# Designing a minibinder against sulfite reductase

The target is sulfite reductase from Alphaproteobacteria, possibly a single domain of it.

Target sequence: MTRRYTPKVVTANRLLAGDAVWLTEDDTWSTDMAEAELIEDEAHAQMRLLHAQSRPHEVVGAYLTDAAPGHDGPRPVHFREEFRTRGPSNRFHGKQAEG

Starting binder sequence: SSGRLSEEQKELLIRMFYYVSREYPDDPELLRQAREYYEAILRFNNVRLFYFFLVDVFGELIDDDEDFLAFMEAFFANDVEKMSRIFKRVFYGR

Folding the sequences together gives this model.
Amino acid sequence: MTRRYTPKVVTANRLLAGDAVWLTEDDTWSTDMAEAELIEDEAHAQMRLLHAQSRPHEVVGAYLTDAAPGHDGPRPVHFREEFRTRGPSNRFHGKQAEG
Amino acid sequence: SSGRLSEEQKELLIRMFYYVSREYPDDPELLRQAREYYEAILRFNNVRLFYFFLVDVFGELIDDDEDFLAFMEAFFANDVEKMSRIFKRVFYGR
């Protein structure tokens, strides 16, 4: 039984598009949580959060949230992260095409 | 068209941000996150960001999952009056 840290990912929303994104280890923003950097060290997590917060022309609302390791990458562990992964797009517009 | 906030939604956003600012003065991370959303929502008139403001900022402040779901259902129904009533009930005990 490991007793330790709760691993984290950095998540935010794109400033213009508004969609939920996750910070990858390559310093890119992905819409796929499975591509997120899973951060198992508290000091590293804080540094990655500060990095994300230093990019206000790209993203807003950056924060650390709990994630669990999975076969295909990090997975959500909180009910509210499910709301982030689904977003409002289907109910909000219904129409998919970019327009 | 449908990606923008109504005037009533903007009014509610302002009241919600004011509530967070007054009630959580000692939580700088919450205030930073709330402020970032607030400013971006008003600047870009982006209702998608308003959705994430509700989920990320107020979702943590609403303890009861049924209250949270009712609040979000009112958002999806574009029923700002109902959102306002739920907001008042949850945070002011009315």

Every structure and binding outcome here comes from computation, not from experiment.

## The binder's third and fourth helices

True or false: editing the binder's tyrosine 51 to histidine weakens binding? False; predicted binding barely shifts, so the parent, the best design so far, stays. Tyr51, in helix 3, hydrogen-bonds to the backbone of target Phe83 and packs against Gly87 and Pro88. Histidine keeps only Pro88, though a new contact between binder Phe76 and target Phe83 may compensate.

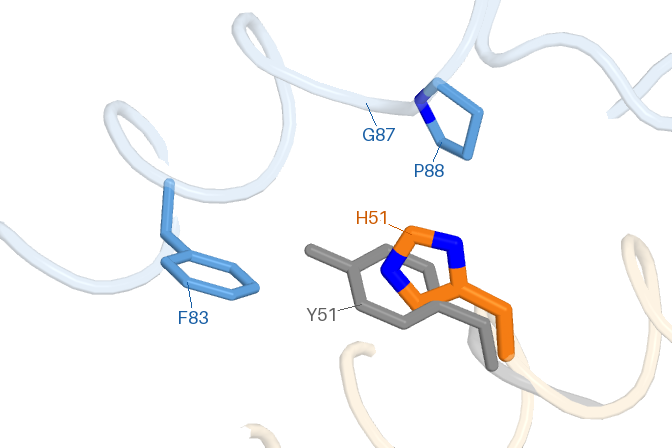
Tyrosine 51 to histidine beside target Phe83, Gly87 and Pro88, with the old side chain gray, the new one orange and target residues blue. Throughout, dashed lines are the polar contacts of just the one model drawn; the description keeps to bonds found in a majority of the models.

Were the binder to carry glutamate 36 to aspartate and phenylalanine 68 to leucine, how would it fare? Likely far worse than the parent. In the parent, Glu36 of helix 2 hydrogen-bonds to the backbone of target Gly61, and Phe68 of helix 4 rests against target Phe79, Arg80 and Phe83. Both replacements are smaller, but the variant cannot be placed reliably on the target, and neither edit can be singled out.

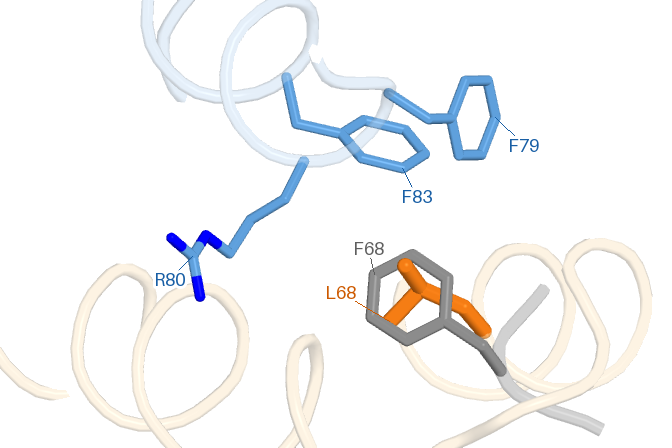
Phenylalanine 68 to leucine, with target Phe79, Arg80 and Phe83.

What does phenylalanine 76 to asparagine do to binding? It enhances predicted binding, and this variant becomes the parent. The helix 4 ring lay against target Arg91, whereas asparagine just grazes Pro88, Ser89 and Asn90. A small polar side chain may suit this largely polar loop better.

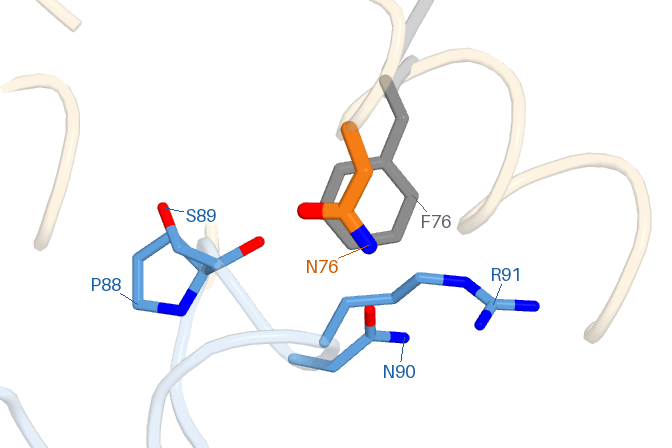
Phenylalanine 76 to asparagine, with target Pro88, Ser89, Asn90 and Arg91.

Is it true that glycine 3 to proline, together with phenylalanine 52 to tyrosine, weakens binding? No, predicted binding strengthens, and both edits carry forward. In the binder's N-terminal loop, proline meets target Phe92, where glycine had no lasting contact. In helix 3, Tyr52 keeps the old ring's contacts with target Asn13, Ala20 and Arg84 and adds Pro88. Either edit could be responsible.

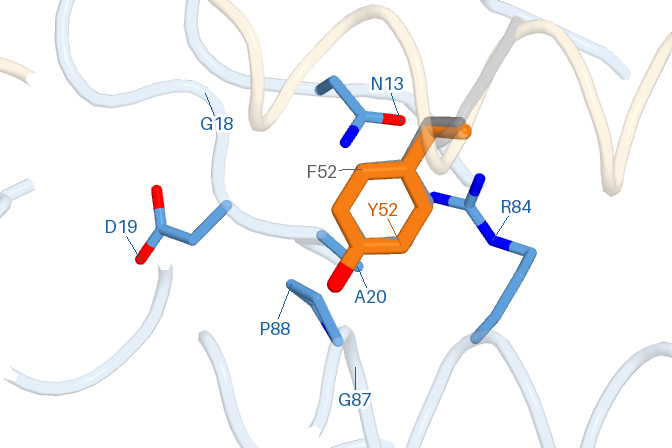
Phenylalanine 52 to tyrosine, with target Asn13, Ala20, Arg84 and Pro88.

How would a binder with aspartate 65 to alanine compare? Likely on par with the parent, which stays. Asp65, in helix 4, leans on target Phe79, while alanine makes no persistent contact. That touch seems to contribute little.

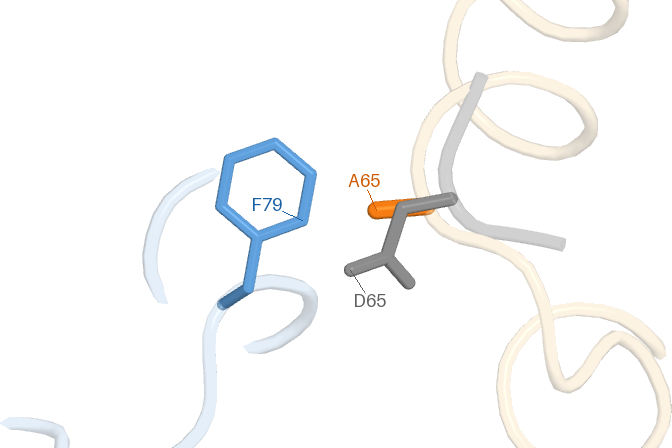
Aspartate 65 to alanine, with target Phe79.

What follows from tyrosine 52 to asparagine? Predicted binding falls sharply. Asparagine keeps target Asn13 and hydrogen-bonds to the backbone of Gly18, but gives up Ala20, Arg84 and Pro88. Binder Tyr37 and Val55 also lose packing contacts. The site appears to need a broad ring, for which a hydrogen bond is a poor substitute.

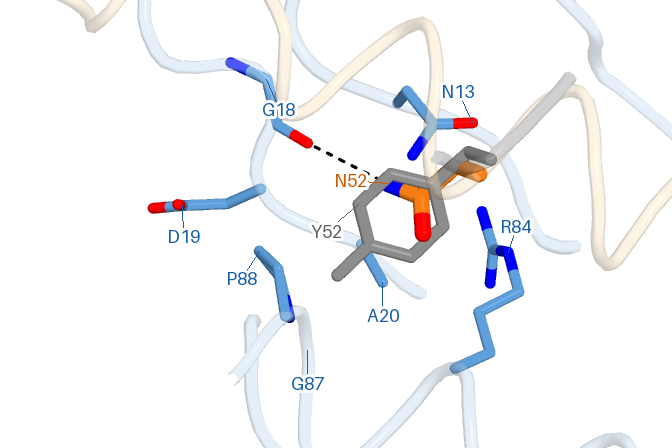
Tyrosine 52 to asparagine, with target Asn13, Gly18, Ala20, Arg84 and Pro88.

## Around the target's Asn13, Gly61 and arginines

True or false: tyrosine 37 to phenylalanine makes a weaker binder? False; it is predicted to be stronger and becomes the parent. This helix 2 ring still packs against target Asn13, Val60 and Gly61, losing its hydrogen bond to Asn13. Burying a hydroxyl costs it its bonds to water, and perhaps the bond to Asn13 did not repay that cost.

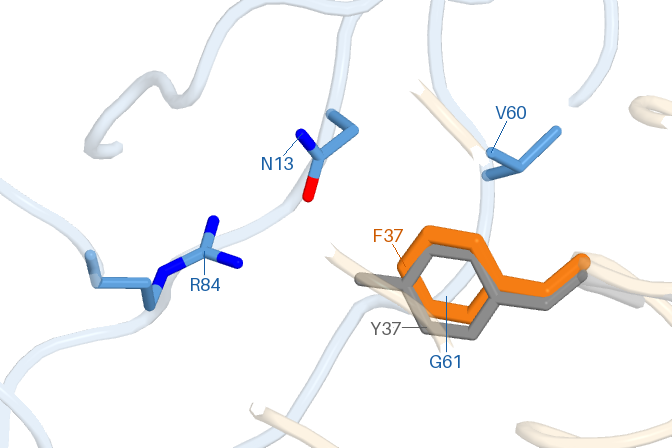
Tyrosine 37 to phenylalanine, with target Asn13, Val60 and Gly61.

Suppose the binder carries leucine 49 to phenylalanine and aspartate 65 to asparagine: how does it fare? Likely far worse than the parent. Leu49, in helix 3, touches target Asn13 and Gly18; the larger ring keeps Gly18 but trades Asn13 for Leu15 and Val60. Asn65 stays against target Phe79 but lacks the salt bridge that Asp65 makes to Arg80 in this parent. This variant alone cannot separate the two effects.

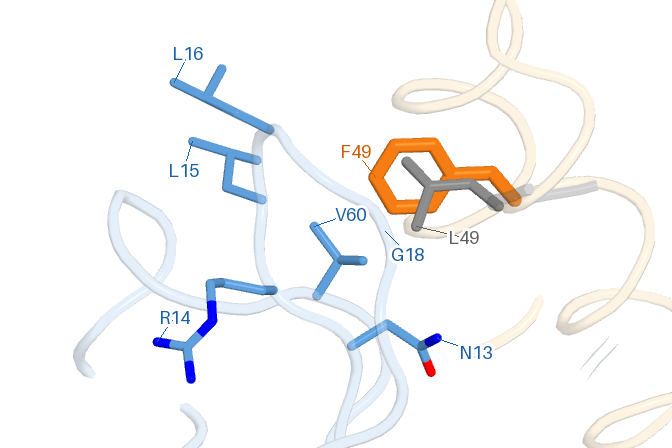
Leucine 49 to phenylalanine, with target Asn13, Leu15, Gly18 and Val60.

What is the consequence of aspartate 65 to alanine in the present parent? Predicted binding is essentially unaltered, and the edit is not kept. Both the contact with target Phe79 and the salt bridge to Arg80 disappear. Since the bridge seems dispensable, suspicion for the previous loss falls on crowding by binder Phe49, though that remains an inference.

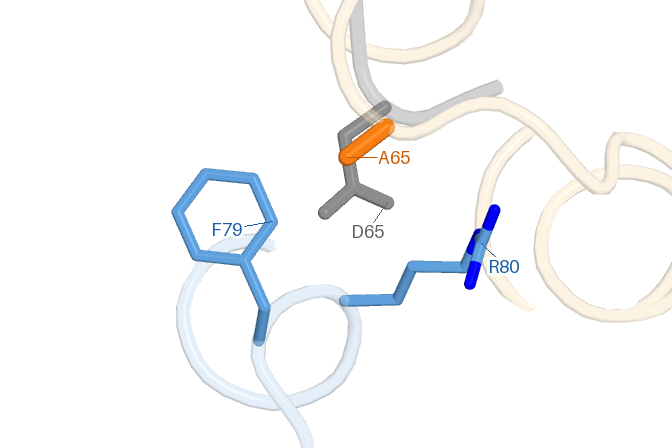
Aspartate 65 to alanine, with target Phe79 and Arg80.

Is it true that glutamate 36 to asparagine weakens binding? No, predicted binding hardly moves, and the parent stays. Asparagine loses the hydrogen bond to the backbone of target Gly61 and only brushes Val60. New hydrogen bonds from binder Arg4 to target Lys95 and Gln96 may offset this.

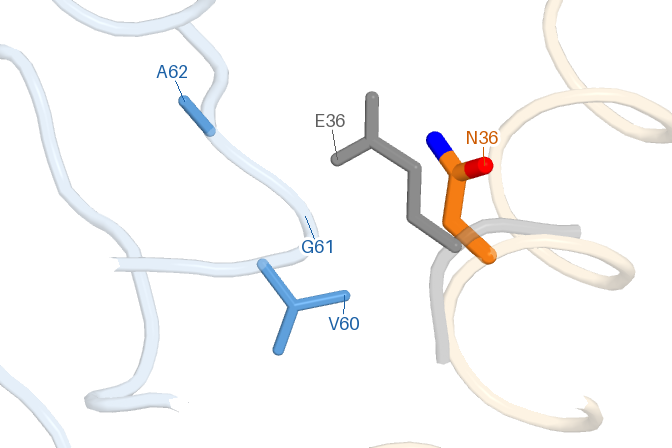
Glutamate 36 to asparagine, with target Val60, Gly61 and Ala62.

With aspartate 56 to glutamate, how would the binder do? Likely worse than the parent. Both helix 3 acids pack against target Tyr63 and Arg84 and form a salt bridge with Arg84. Glutamate adds a hydrogen bond to Tyr63, but its longer reach brings it near target Glu81, where like charges plausibly repel. Binder Tyr51 also loses its backbone partner, target Phe83.

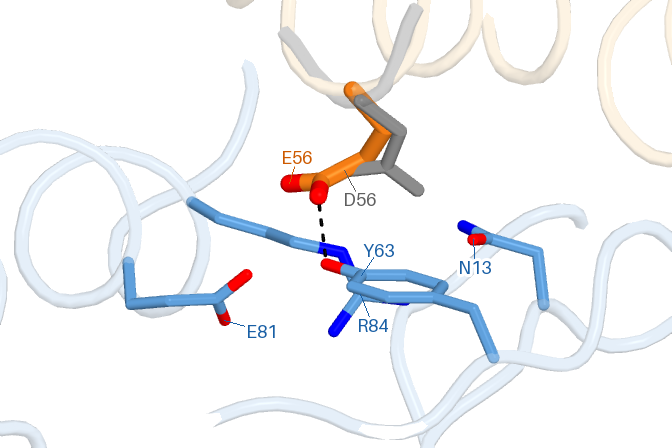
Aspartate 56 to glutamate, with target Tyr63, Glu81 and Arg84.

What comes of pairing glutamate 36 to isoleucine with asparagine 76 to tyrosine? Predicted binding is greatly reduced, and no dependable arrangement of the complex emerges. In the parent, these side chains hydrogen-bond to the backbones of target Gly61 and Ser89, respectively. Isoleucine cannot make such a bond, and tyrosine restores a bulky ring at position 76, so either or both could be at fault.

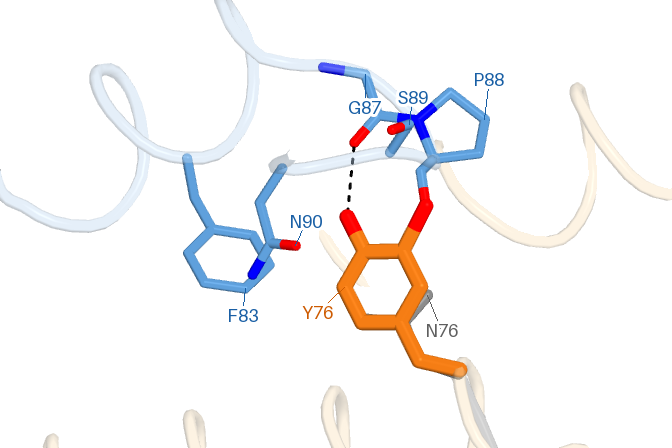
Asparagine 76 to tyrosine, with target Pro88, Ser89 and Asn90.

True or false: glutamate 36 to methionine makes a weaker binder? True, according to the prediction. Methionine packs against target Val60 instead of bonding to Gly61, and binder Gly59 and Phe68 lose touch with target Arg80. Asparagine lost the Gly61 bond without penalty, so the trouble may be a long nonpolar side chain at a site that prefers polar ones.

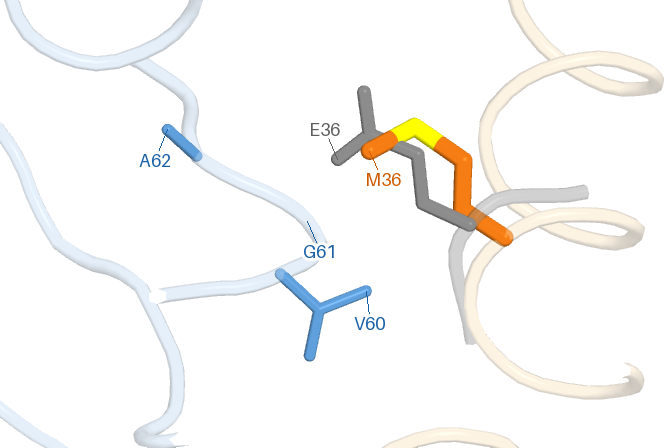
Glutamate 36 to methionine, with target Val60, Gly61 and Ala62.

## Across the binder's four helices

Were the binder to carry glutamate 7 to aspartate, how would it fare? Likely on par with the parent, which stays. This helix 1 position keeps its charge, and neither acid holds a contact with the target.

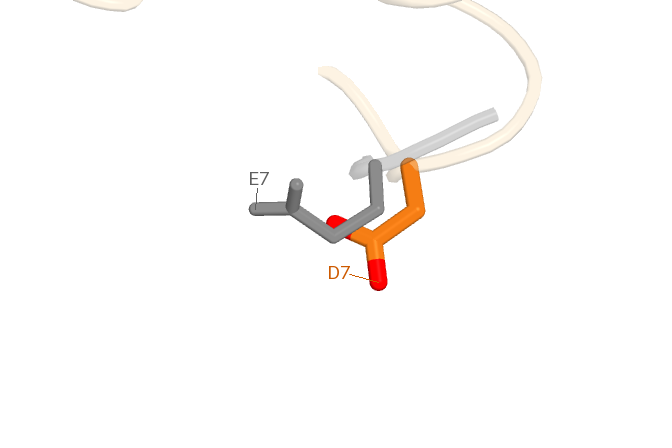
Glutamate 7 to aspartate, with no target residue near enough to draw.

What does leucine 69 to alanine mean for binding? Predicted binding improves, and the variant becomes the parent. Leucine, in helix 4, touches target Phe79 and Phe83; alanine keeps only Phe79. Far away, binder Arg4, Ser6 and Gln9 engage target Gln96. Less bulk may let the binder settle differently, but Gln96 contacts also arise in weaker variants, so the contacts do not fully explain the gain.

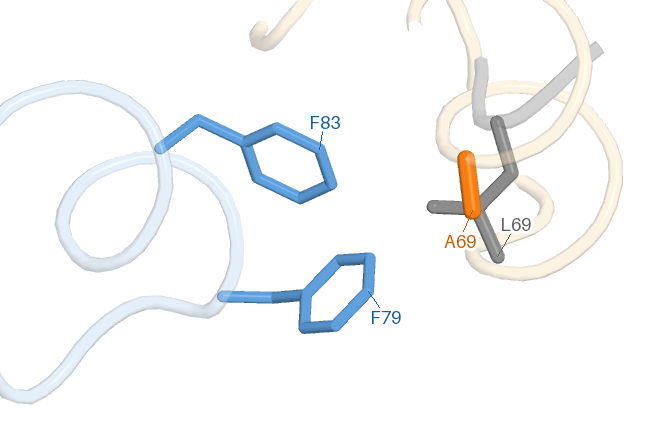
Leucine 69 to alanine, with target Phe79 and Phe83.

Is it true that aspartate 56 to serine weakens binding? Yes, predicted binding drops. Serine hydrogen-bonds to target Tyr63 and Arg84 but loses the salt bridge and packing with Arg84, while binder Val55 and Glu60 stop packing against target Arg80. Taken with the glutamate variant, this suggests the site needs both a negative charge and a short reach.

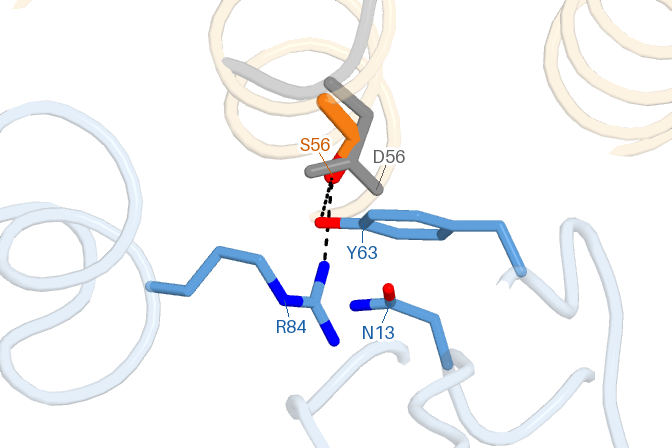
Aspartate 56 to serine, with target Asn13, Tyr63 and Arg84.

How would the binder fare with glutamine 9 to methionine and phenylalanine 37 to tryptophan? Likely far worse than the parent. Methionine, in helix 1, drops the hydrogen bond to target Gln96, and binder Arg4 and Ser6 lose contacts there too. Tryptophan touches the same target residues as phenylalanine, Asn13, Val60 and Gly61, though its bulk may displace helix 2, where Arg32 loses its bond to the backbone of target Ala62. The blame cannot be divided.

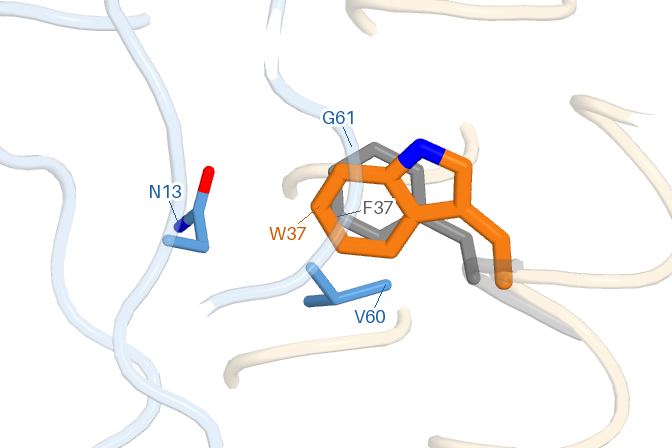
Phenylalanine 37 to tryptophan, with target Asn13, Val60 and Gly61.

What is the effect of glutamate 73 to aspartate? Predicted binding is about the same, and the parent stays. Neither acid at this helix 4 position engages the target consistently, so shortening it presumably matters little.

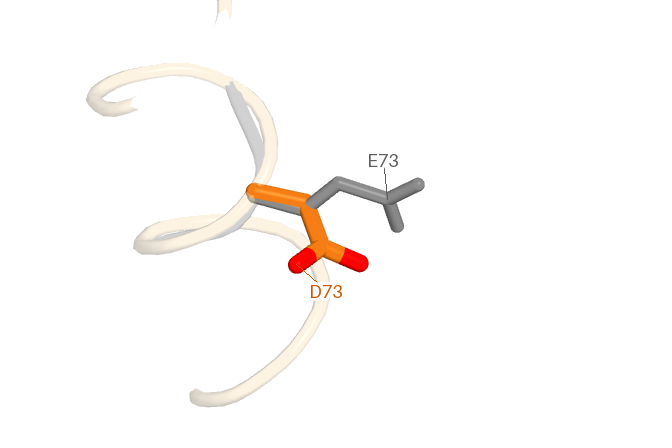
Glutamate 73 to aspartate, with no target residue near enough to draw.

True or false: glutamine 33 to arginine makes a weaker binder? False; predicted binding barely changes, and the edit is not kept. Arginine, in helix 2, retains the packing against target Tyr63 and adds Gly61, but its charge finds no salt-bridge partner.

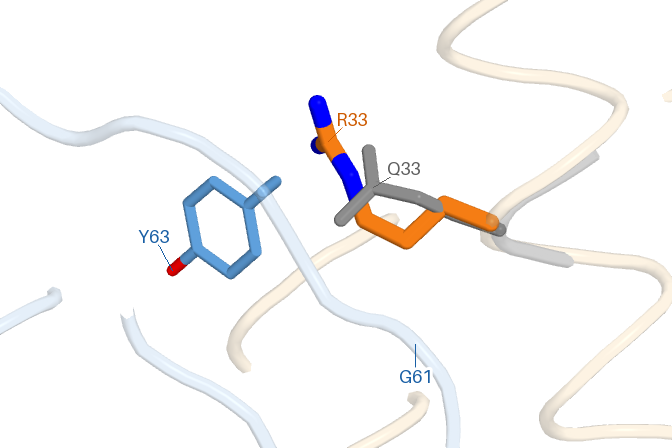
Glutamine 33 to arginine, with target Gly61 and Tyr63.

## The whole interface

The best design carries glycine 3 to proline, tyrosine 37 to phenylalanine, phenylalanine 52 to tyrosine, leucine 69 to alanine and phenylalanine 76 to asparagine. It is predicted to bind far better than the starting design, with a confidently modelled interface.

Final binder sequence: SSPRLSEEQKELLIRMFYYVSREYPDDPELLRQAREFYEAILRFNNVRLFYYFLVDVFGELIDDDEDFAAFMEAFNANDVEKMSRIFKRVFYGR

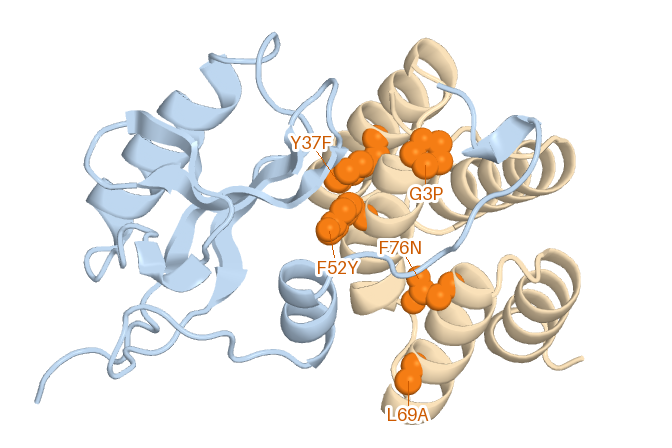
The final complex, with the target pale blue, the binder pale orange and side chains that differ from the start as orange spheres.

What, then, does this target want? The predictions favor an aromatic core: binder Phe37 against target Asn13, Val60 and Gly61, and Tyr52 spanning target Asn13, Ala20, Arg84 and Pro88. Beside them, they favor the short acid Asp56, paired with target Arg84. Binder Phe68 covers target Phe79, Arg80 and Phe83, and Leu49 lies against target Gly18, though neither is edited alone.

Around that core, the predictions favor a small side chain at binder position 69, a small polar one at 76 beside target Ser89, and glutamate or asparagine at 36. Binder Pro3 on target Phe92 and Gln9 on target Gln96 extend the interface, with their separate value unknown. Binder positions 7, 33, 51, 65 and 73 tolerate the edits tried.

The predictions argue against replacing the ring at 52 with a small polar group, lengthening or neutralizing the acid at 56, and placing methionine at 36. Larger rings at 37, 49 and 76 also call for caution, although the evidence against them comes mostly from paired edits.